Fitting a nanobody to a Flavobacterium DUF4296 protein

The site on this target, a DUF4296 domain-containing protein from Flavobacterium, posed a problem of mixed chemistry. Its helices and loops set aromatic rings among many acidic and a few basic side chains, so a binder had to cover greasy surface while replacing the water around charged groups. All structures and binding effects were predicted by computer, not measured.

Target sequence: MKLKIVYILLLSFFSCQKNKHIQDNKANINSEEVITINQITTIKDTLAYNIRKKGDRDSYDELFYSMMESTKEESTDSVMVYSKIMAEKYHYEKAYFDYFQALCRKYNISYDYGDYSTLNLSKMDNTAKKKAIYWLNKMIKNNLITKQQYDSIKK

Starting nanobody: EVQLQASGGGFVQPGGSLRLSCAASGYTYGIYALGWFRQAPGKEREFVSAIRWRYSGYTYYADSVKGRFTISRDNSKNTVYLQMNSLRAEDTATYYCAPAQIYGGTVEPQGSNYWGQGTQVTVSS

Numbering runs sequentially along each chain, without an antibody scheme. Every swap was made in the binder, on the best design so far, called the parent. CDR1, CDR2 and CDR3 are the binder's variable loops.

Trial 1. The swaps p.Gly104Ala and p.Gly105Pro altered CDR3, where Gly104 had formed a backbone hydrogen bond with target Glu69 and Gly105 had grazed it. The variant was predicted to associate far less readily than the parent. No reliable pose emerged; the loop may have needed flexibility, which proline especially restricts.

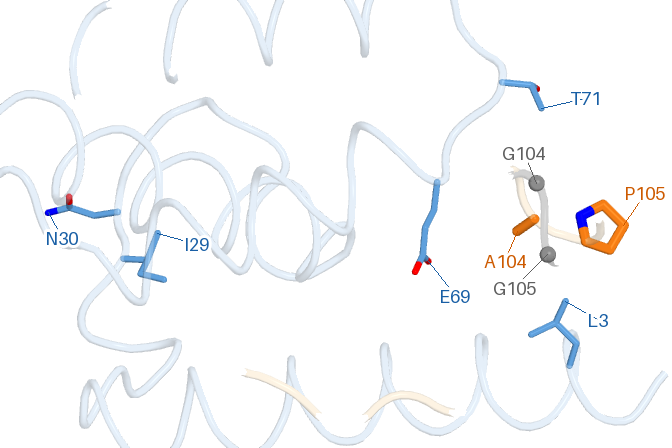
The p.Gly104Ala and p.Gly105Pro swaps near target Glu69 and Thr71, with old side chains gray, new ones orange and target residues blue. Each close-up shows one of several predicted models, with close polar atoms joined by dashes; the discussion ignores those that don't recur across predictions.

Trial 2. Three tyrosines changed through p.Tyr29Lys, p.Tyr55Trp and p.Tyr58Leu. In CDR1, Tyr29 had touched target Glu93, Lys94 and Phe97; in CDR2, Tyr55 had lain against target Asp58, Asp61, Glu62 and Tyr65, and Tyr58 against target Gln23 and Lys26. These swaps greatly weakened predicted binding. The complex could not be placed with confidence, perhaps because each tyrosine had also supplied a hydrogen bond.

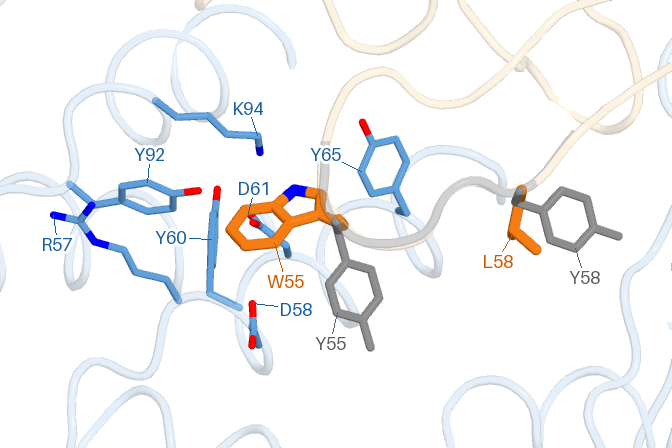
The p.Tyr55Trp and p.Tyr58Leu swaps, laid onto the parent's pose, with target Asp58, Asp61 and Tyr65.

Trial 3. Next came p.Tyr32Trp in CDR1 and p.Thr106Trp in CDR3. Tyr32 had rested on target Phe64, Tyr65 and Glu69, hydrogen-bonding to Glu69 and, through its backbone, Tyr65; Thr106 had no lasting partner. Modelling indicated essentially unaltered binding, so the parent stayed. In a shifted pose, Trp32 lost target Glu69 but reached Met68 and Gln101, while Trp106 met target residues 17 to 19. Gains and losses may have cancelled.

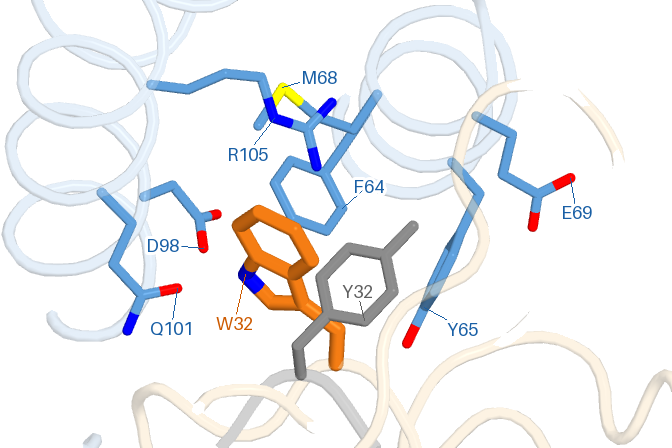
The p.Tyr32Trp swap among target Phe64, Tyr65, Met68 and Glu69.

Trial 4. The swaps were p.Tyr27Glu and p.Thr28Ile in CDR1, and p.Tyr114Glu in CDR3. Tyr27 and Thr28 had only brushed target Tyr113, whereas Tyr114 had packed against it and bonded to its backbone. Following the swaps, predicted binding was about the same, and they were dropped. Glu114 lost its grip and Ile28 added little, but as the pose moved, Glu27 engaged target Phe97, Tyr113 and Tyr116, possibly compensating.

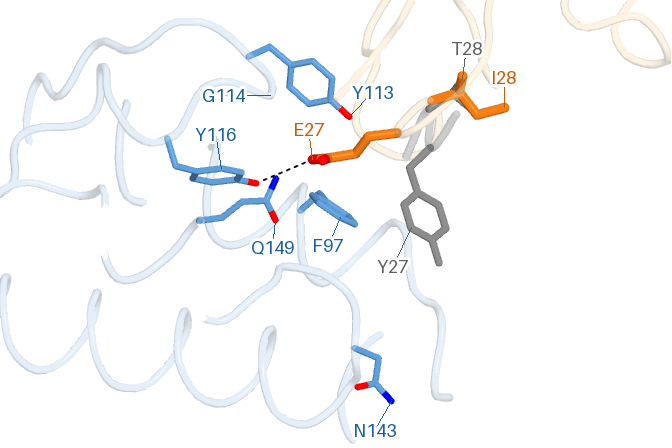
The p.Tyr27Glu and p.Thr28Ile swaps near target Phe97, Tyr113 and Tyr116.

Trial 5. This trial combined p.Tyr29Phe, p.Gly105Tyr and p.Gln110Thr. Tyr29 had hydrogen-bonded to target Glu93, Gly105 had skimmed target Glu69, and Gln110 in CDR3 had paired backbones with target Tyr113. The variant was expected to associate less readily than the parent. Thr110 preserved that pairing and Tyr105 found target Asn25, but Phe29 retained only target Phe97. The shifted pose also loosened binder Tyr32 from target Glu69; either loss could have contributed.

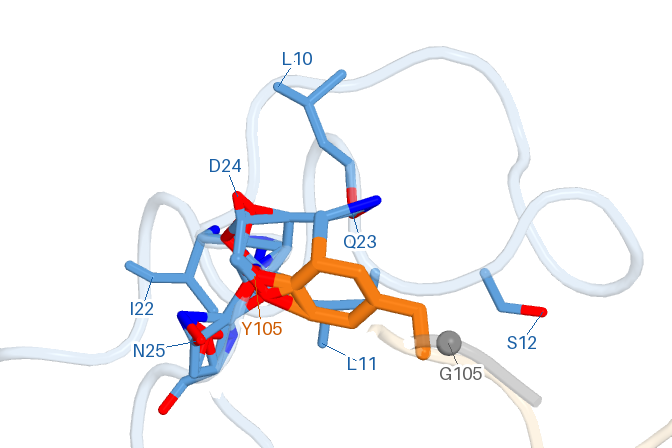
The p.Gly105Tyr swap near target Gln23, Asp24 and Asn25.

Trial 6. The swaps p.Thr28Tyr, p.Tyr32Glu and p.Tyr114Phe replaced two residues bordering target Tyr113 and the ring lying on target Phe64, Tyr65 and Glu69. Together they sharply weakened computed binding. No dependable pose remained. A carboxylate at position 32 would plausibly repel target Glu69, although its effect was not isolated.

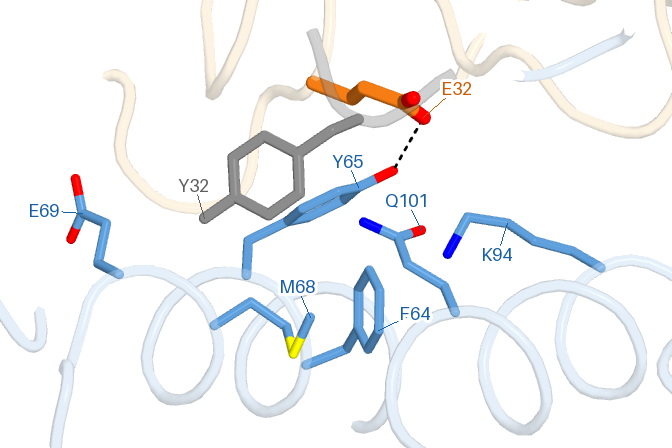
The p.Tyr32Glu swap with target Phe64, Tyr65 and Glu69.

Trial 7. In CDR3, p.Ile102Val shortened a side chain touching target Glu69, and p.Tyr103Glu replaced a ring resting on target Thr71 and Arg105. The model reported greatly improved binding, and this variant became the parent. The pose shifted, with Val102 still on target Glu69 and Glu103 forming a salt bridge to target Arg105. Charge pairing was a plausible reason, but the smaller valine may also have let the loop settle.

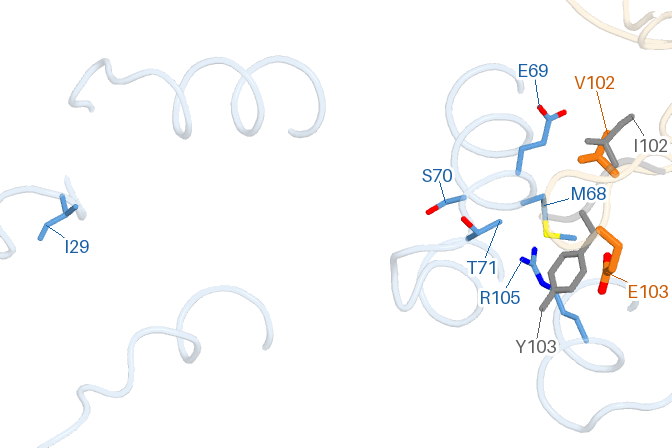
The p.Ile102Val and p.Tyr103Glu swaps beside target Glu69, Thr71 and Arg105.

Trial 8. Alone, p.Tyr32Gly removed the ring that now contacted target Met68 as well as Phe64, Tyr65 and Glu69. Following this swap, predicted binding was drastically reduced. The binder had no convincing placement, suggesting that this side chain anchored the interface through its packing and its hydrogen bond to target Glu69.

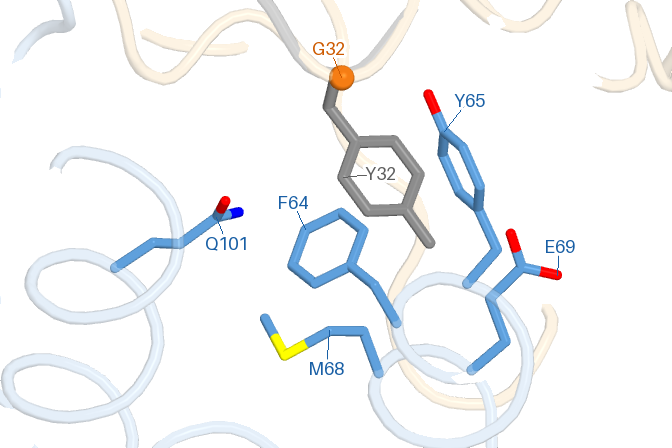
The p.Tyr32Gly swap, laid onto the parent's pose, with target Phe64, Tyr65, Met68 and Glu69.

Trial 9. Here p.Tyr32Phe accompanied p.Arg52Asn and p.Gln110Tyr. Tyr32 had hydrogen-bonded to target Glu69, Arg52 in CDR2 had salt-bridged it while leaning on target Tyr65, and Gln110 had adjoined target Tyr113. The variant was predicted to associate much less readily than the parent. Its pose was uncertain. Removing both a hydroxyl and a positive charge probably left target Glu69 poorly satisfied.

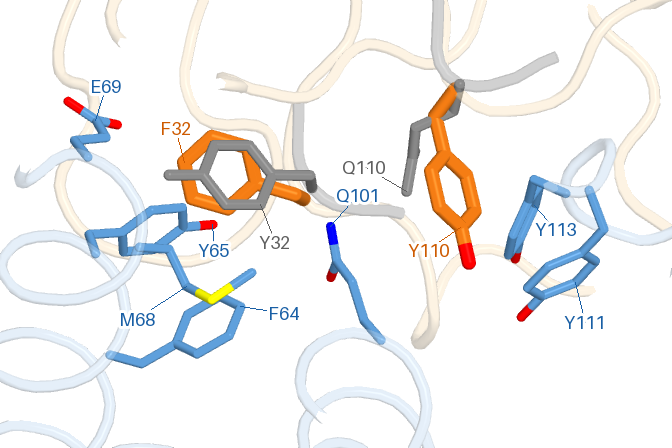
The p.Tyr32Phe and p.Gln110Tyr swaps, laid onto the parent's pose, with target Tyr65, Glu69 and Tyr113.

Trial 10. The pair p.Tyr29Pro and p.Arg54Ser followed. Tyr29 had touched target Glu93, Phe97, Tyr113 and Leu144; Arg54 in CDR2 had packed on target Lys94 and bonded through its backbone to target Tyr65. The swaps severely weakened modelled binding. Pro29 kept only target Phe97, Ser54 merely rested on target Tyr65, and the displaced pose cost binder Tyr55 its hold on target Asp61 and Glu62. Shortening both side chains may have removed too much support.

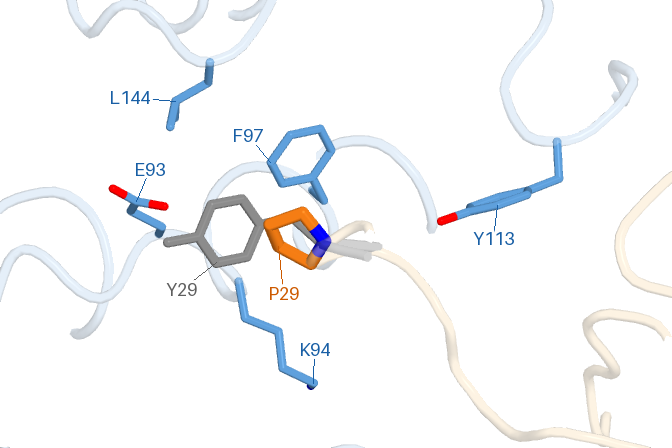
The p.Tyr29Pro swap near target Glu93, Lys94 and Phe97.

Trial 11. The single swap p.Tyr29Asn replaced the ring that spanned target Glu93, Phe97 and Leu144. The calculation showed heavily impaired binding. No trustworthy pose was found; a small polar amide was probably a poor cover for the nonpolar surface of target Phe97.

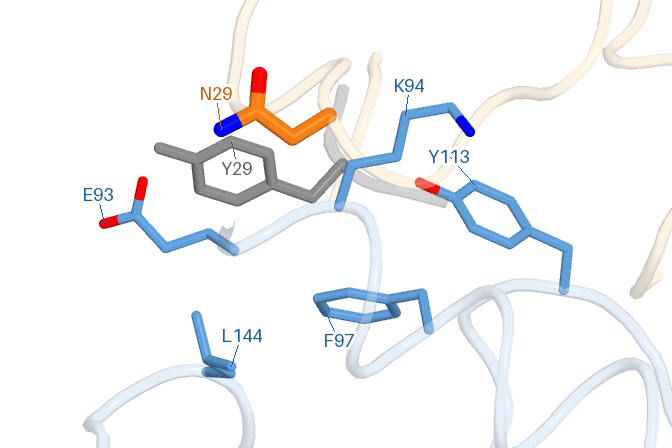
The p.Tyr29Asn swap, laid onto the parent's pose, with target Glu93, Phe97 and Leu144.

Trial 12. In CDR3, p.Asn113Thr changed a residue that by now only skirted target Asp112 and Asp115. Following the swap, predicted binding was practically unaltered, and the parent was retained. Thr113 was equally peripheral, so one small polar residue apparently served as well as another.

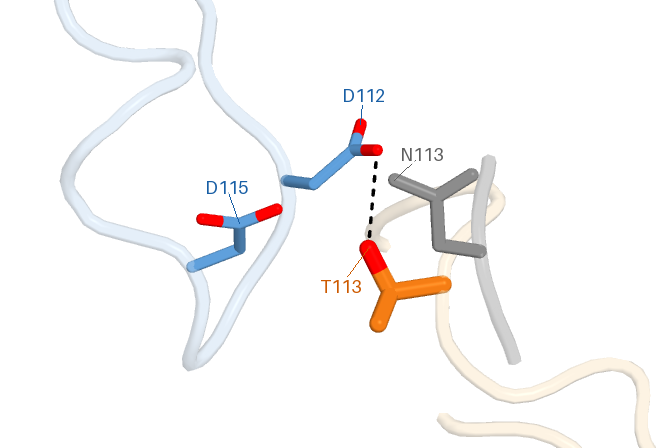
The p.Asn113Thr swap beside target Asp112 and Asp115.

Trial 13. Now p.Tyr32Trp was tested alone, replacing the tyrosine on target Phe64, Tyr65, Met68 and Glu69. This variant was computed to associate far less readily than the parent. Trp32 lost target Met68 and the hydrogen bond to Glu69, and the pose moved, suggesting that bulk could not replace a well-placed hydroxyl. Its tolerance in trial 3 may have depended on Trp106 or the earlier parent.

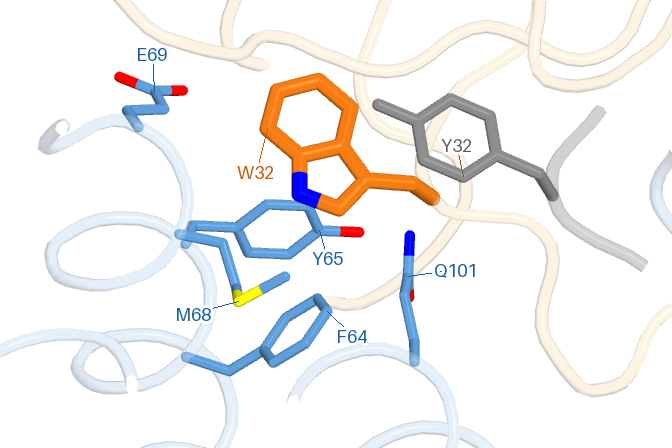
The p.Tyr32Trp swap with target Phe64, Tyr65, Met68 and Glu69.

Trial 14. The swaps were p.Tyr29Pro, p.Glu103Tyr and p.Gly104Asn. Tyr29 had bonded to target Glu93 and covered Phe97, Glu103 had salt-bridged target Arg105, and Gly104 had scarcely reached target Thr71. The combination strengthened predicted binding and became the parent. Pro29 sat on target Phe97, the restored Tyr103 packed on target Arg105, and Asn104 had no stable partner. Binder Tyr27 took over the bond to target Glu93, and binder Gln101 gained one to target Arg105, perhaps outweighing bonds lost by CDR2. No swap could be credited alone, but evidently the salt bridge was dispensable here, and Pro29 alone did not explain trial 10.

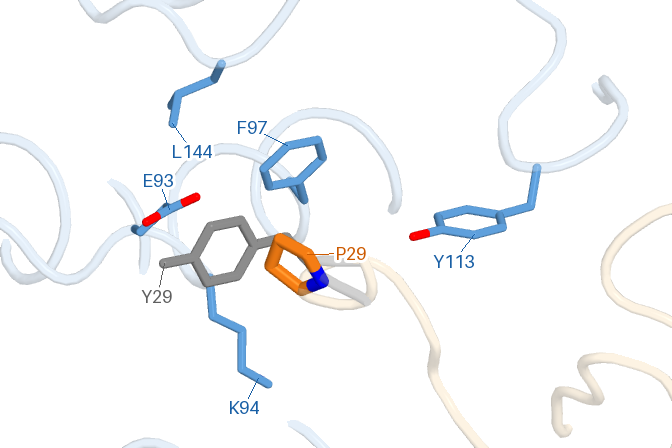
The p.Tyr29Pro swap with target Glu93, Phe97 and Tyr113.

Trial 15. This trial joined p.Thr28Gly, p.Tyr32Lys and p.Tyr58Leu. Thr28 had grazed target Tyr113 and Tyr58 no longer had a regular contact, while Tyr32 still lay across target Phe64, Tyr65, Met68 and Glu69. The prediction was for strongly impaired binding. No credible pose resulted. Losing Tyr32 was the likeliest cause, since lysine could complement target Glu69 but could not reproduce ring packing.

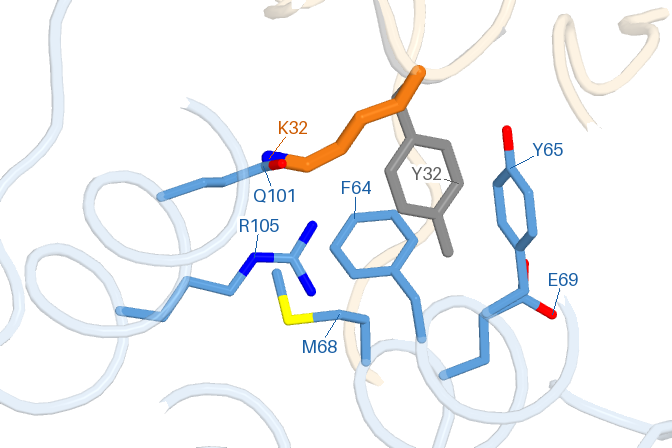
The p.Tyr32Lys swap, laid onto the parent's pose, with target Phe64, Met68 and Glu69.

Trial 16. With p.Tyr27Phe, the binder gave up the hydroxyl of a ring that bonded to target Glu93 and packed on Glu93 and Phe97. Following the swap, expected binding was roughly unchanged, and Tyr27 stayed. Phe27 contacted target Phe97 and Leu144, so nonpolar packing may have offset the missing bond.

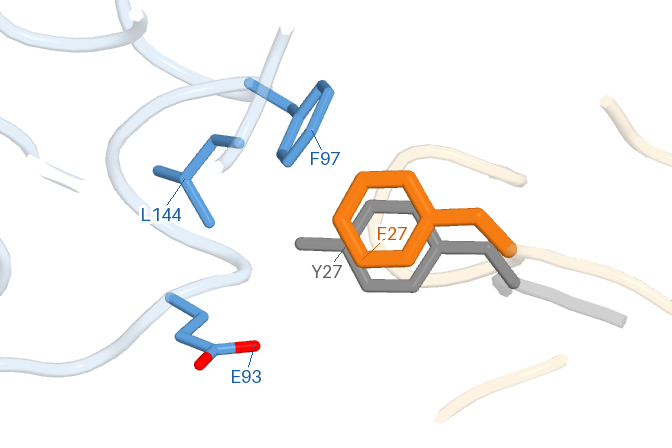
The p.Tyr27Phe swap near target Glu93, Phe97 and Leu144.

Trial 17. The swaps were p.Ile31Ala, p.Arg52Leu and p.Tyr58Arg. Ile31 in CDR1 had packed on target Tyr113, Arg52 had engaged target Tyr65 and Glu69, and Tyr58 had lacked a steady partner. The variant was predicted to associate much less readily than the parent. Its placement was unresolved. As in trial 9, losing the salt bridge to target Glu69 was a suspect, alongside reduced packing at position 31.

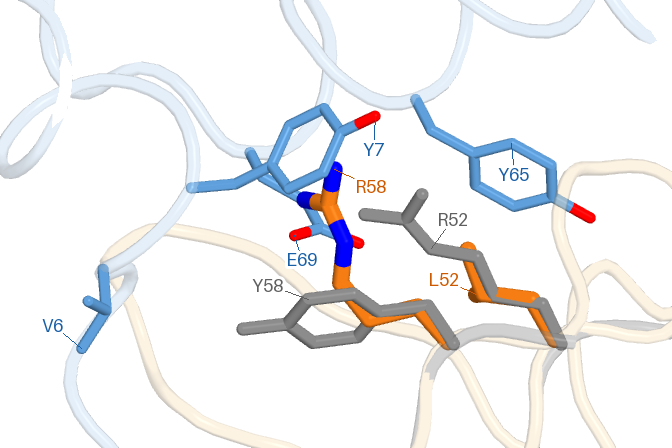
The p.Arg52Leu and p.Tyr58Arg swaps, laid onto the parent's pose, with target Tyr65 and Glu69.

Trial 18. In CDR2, p.Tyr55Gly removed a ring lying against target Asp58 and Asp61. This swap strengthened predicted binding and was kept. Gly55 hardly touched the target, but binder Arg54 regained its backbone bond to target Tyr65, and binder Asn113 bonded to target Asp112. The added room or flexibility may have let the neighbouring arginine seat better.

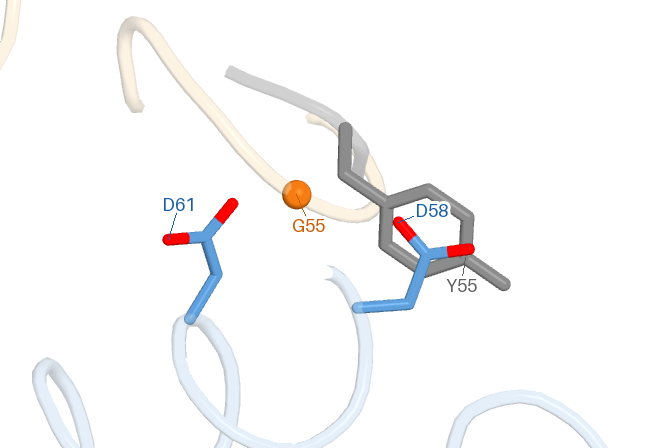
The p.Tyr55Gly swap beside target Asp58 and Asp61.

The trial 18 variant was the best overall, with a confidently modelled interface and far better predicted binding than the start. It carried p.Tyr29Pro, p.Tyr55Gly, p.Ile102Val and p.Gly104Asn.

Final nanobody: EVQLQASGGGFVQPGGSLRLSCAASGYTPGIYALGWFRQAPGKEREFVSAIRWRGSGYTYYADSVKGRFTISRDNSKNTVYLQMNSLRAEDTATYYCAPAQVYNGTVEPQGSNYWGQGTQVTVSS

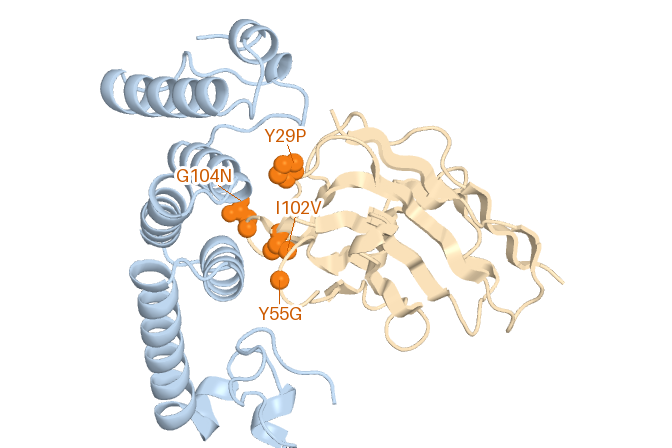
The final complex, with the target pale blue, the binder pale orange and side chains differing from the start as orange spheres.

The predictions favored, above all, tyrosine at binder position 32, packing on target Phe64, Tyr65 and Met68 and hydrogen-bonding to Glu69. Binder Arg52 and framework Tyr60 also served target Glu69, while binder Arg54 ended up salt-bridging target Asp61 and Asp98. Both arginines appeared worth keeping, though neither was tested alone.

Target Phe97 was best covered by rings, with tyrosine or phenylalanine at binder position 27 and, in the right company, proline at 29. Target Tyr113 was enclosed by binder Val2, Ile31, Gln110 and Tyr114, and target Arg105 accepted either glutamate or tyrosine at binder position 103, with Val102 alongside. The predictions argued against replacing binder Tyr32, placing asparagine at position 29, or retaining tyrosine at 55, where glycine fared better in the final setting.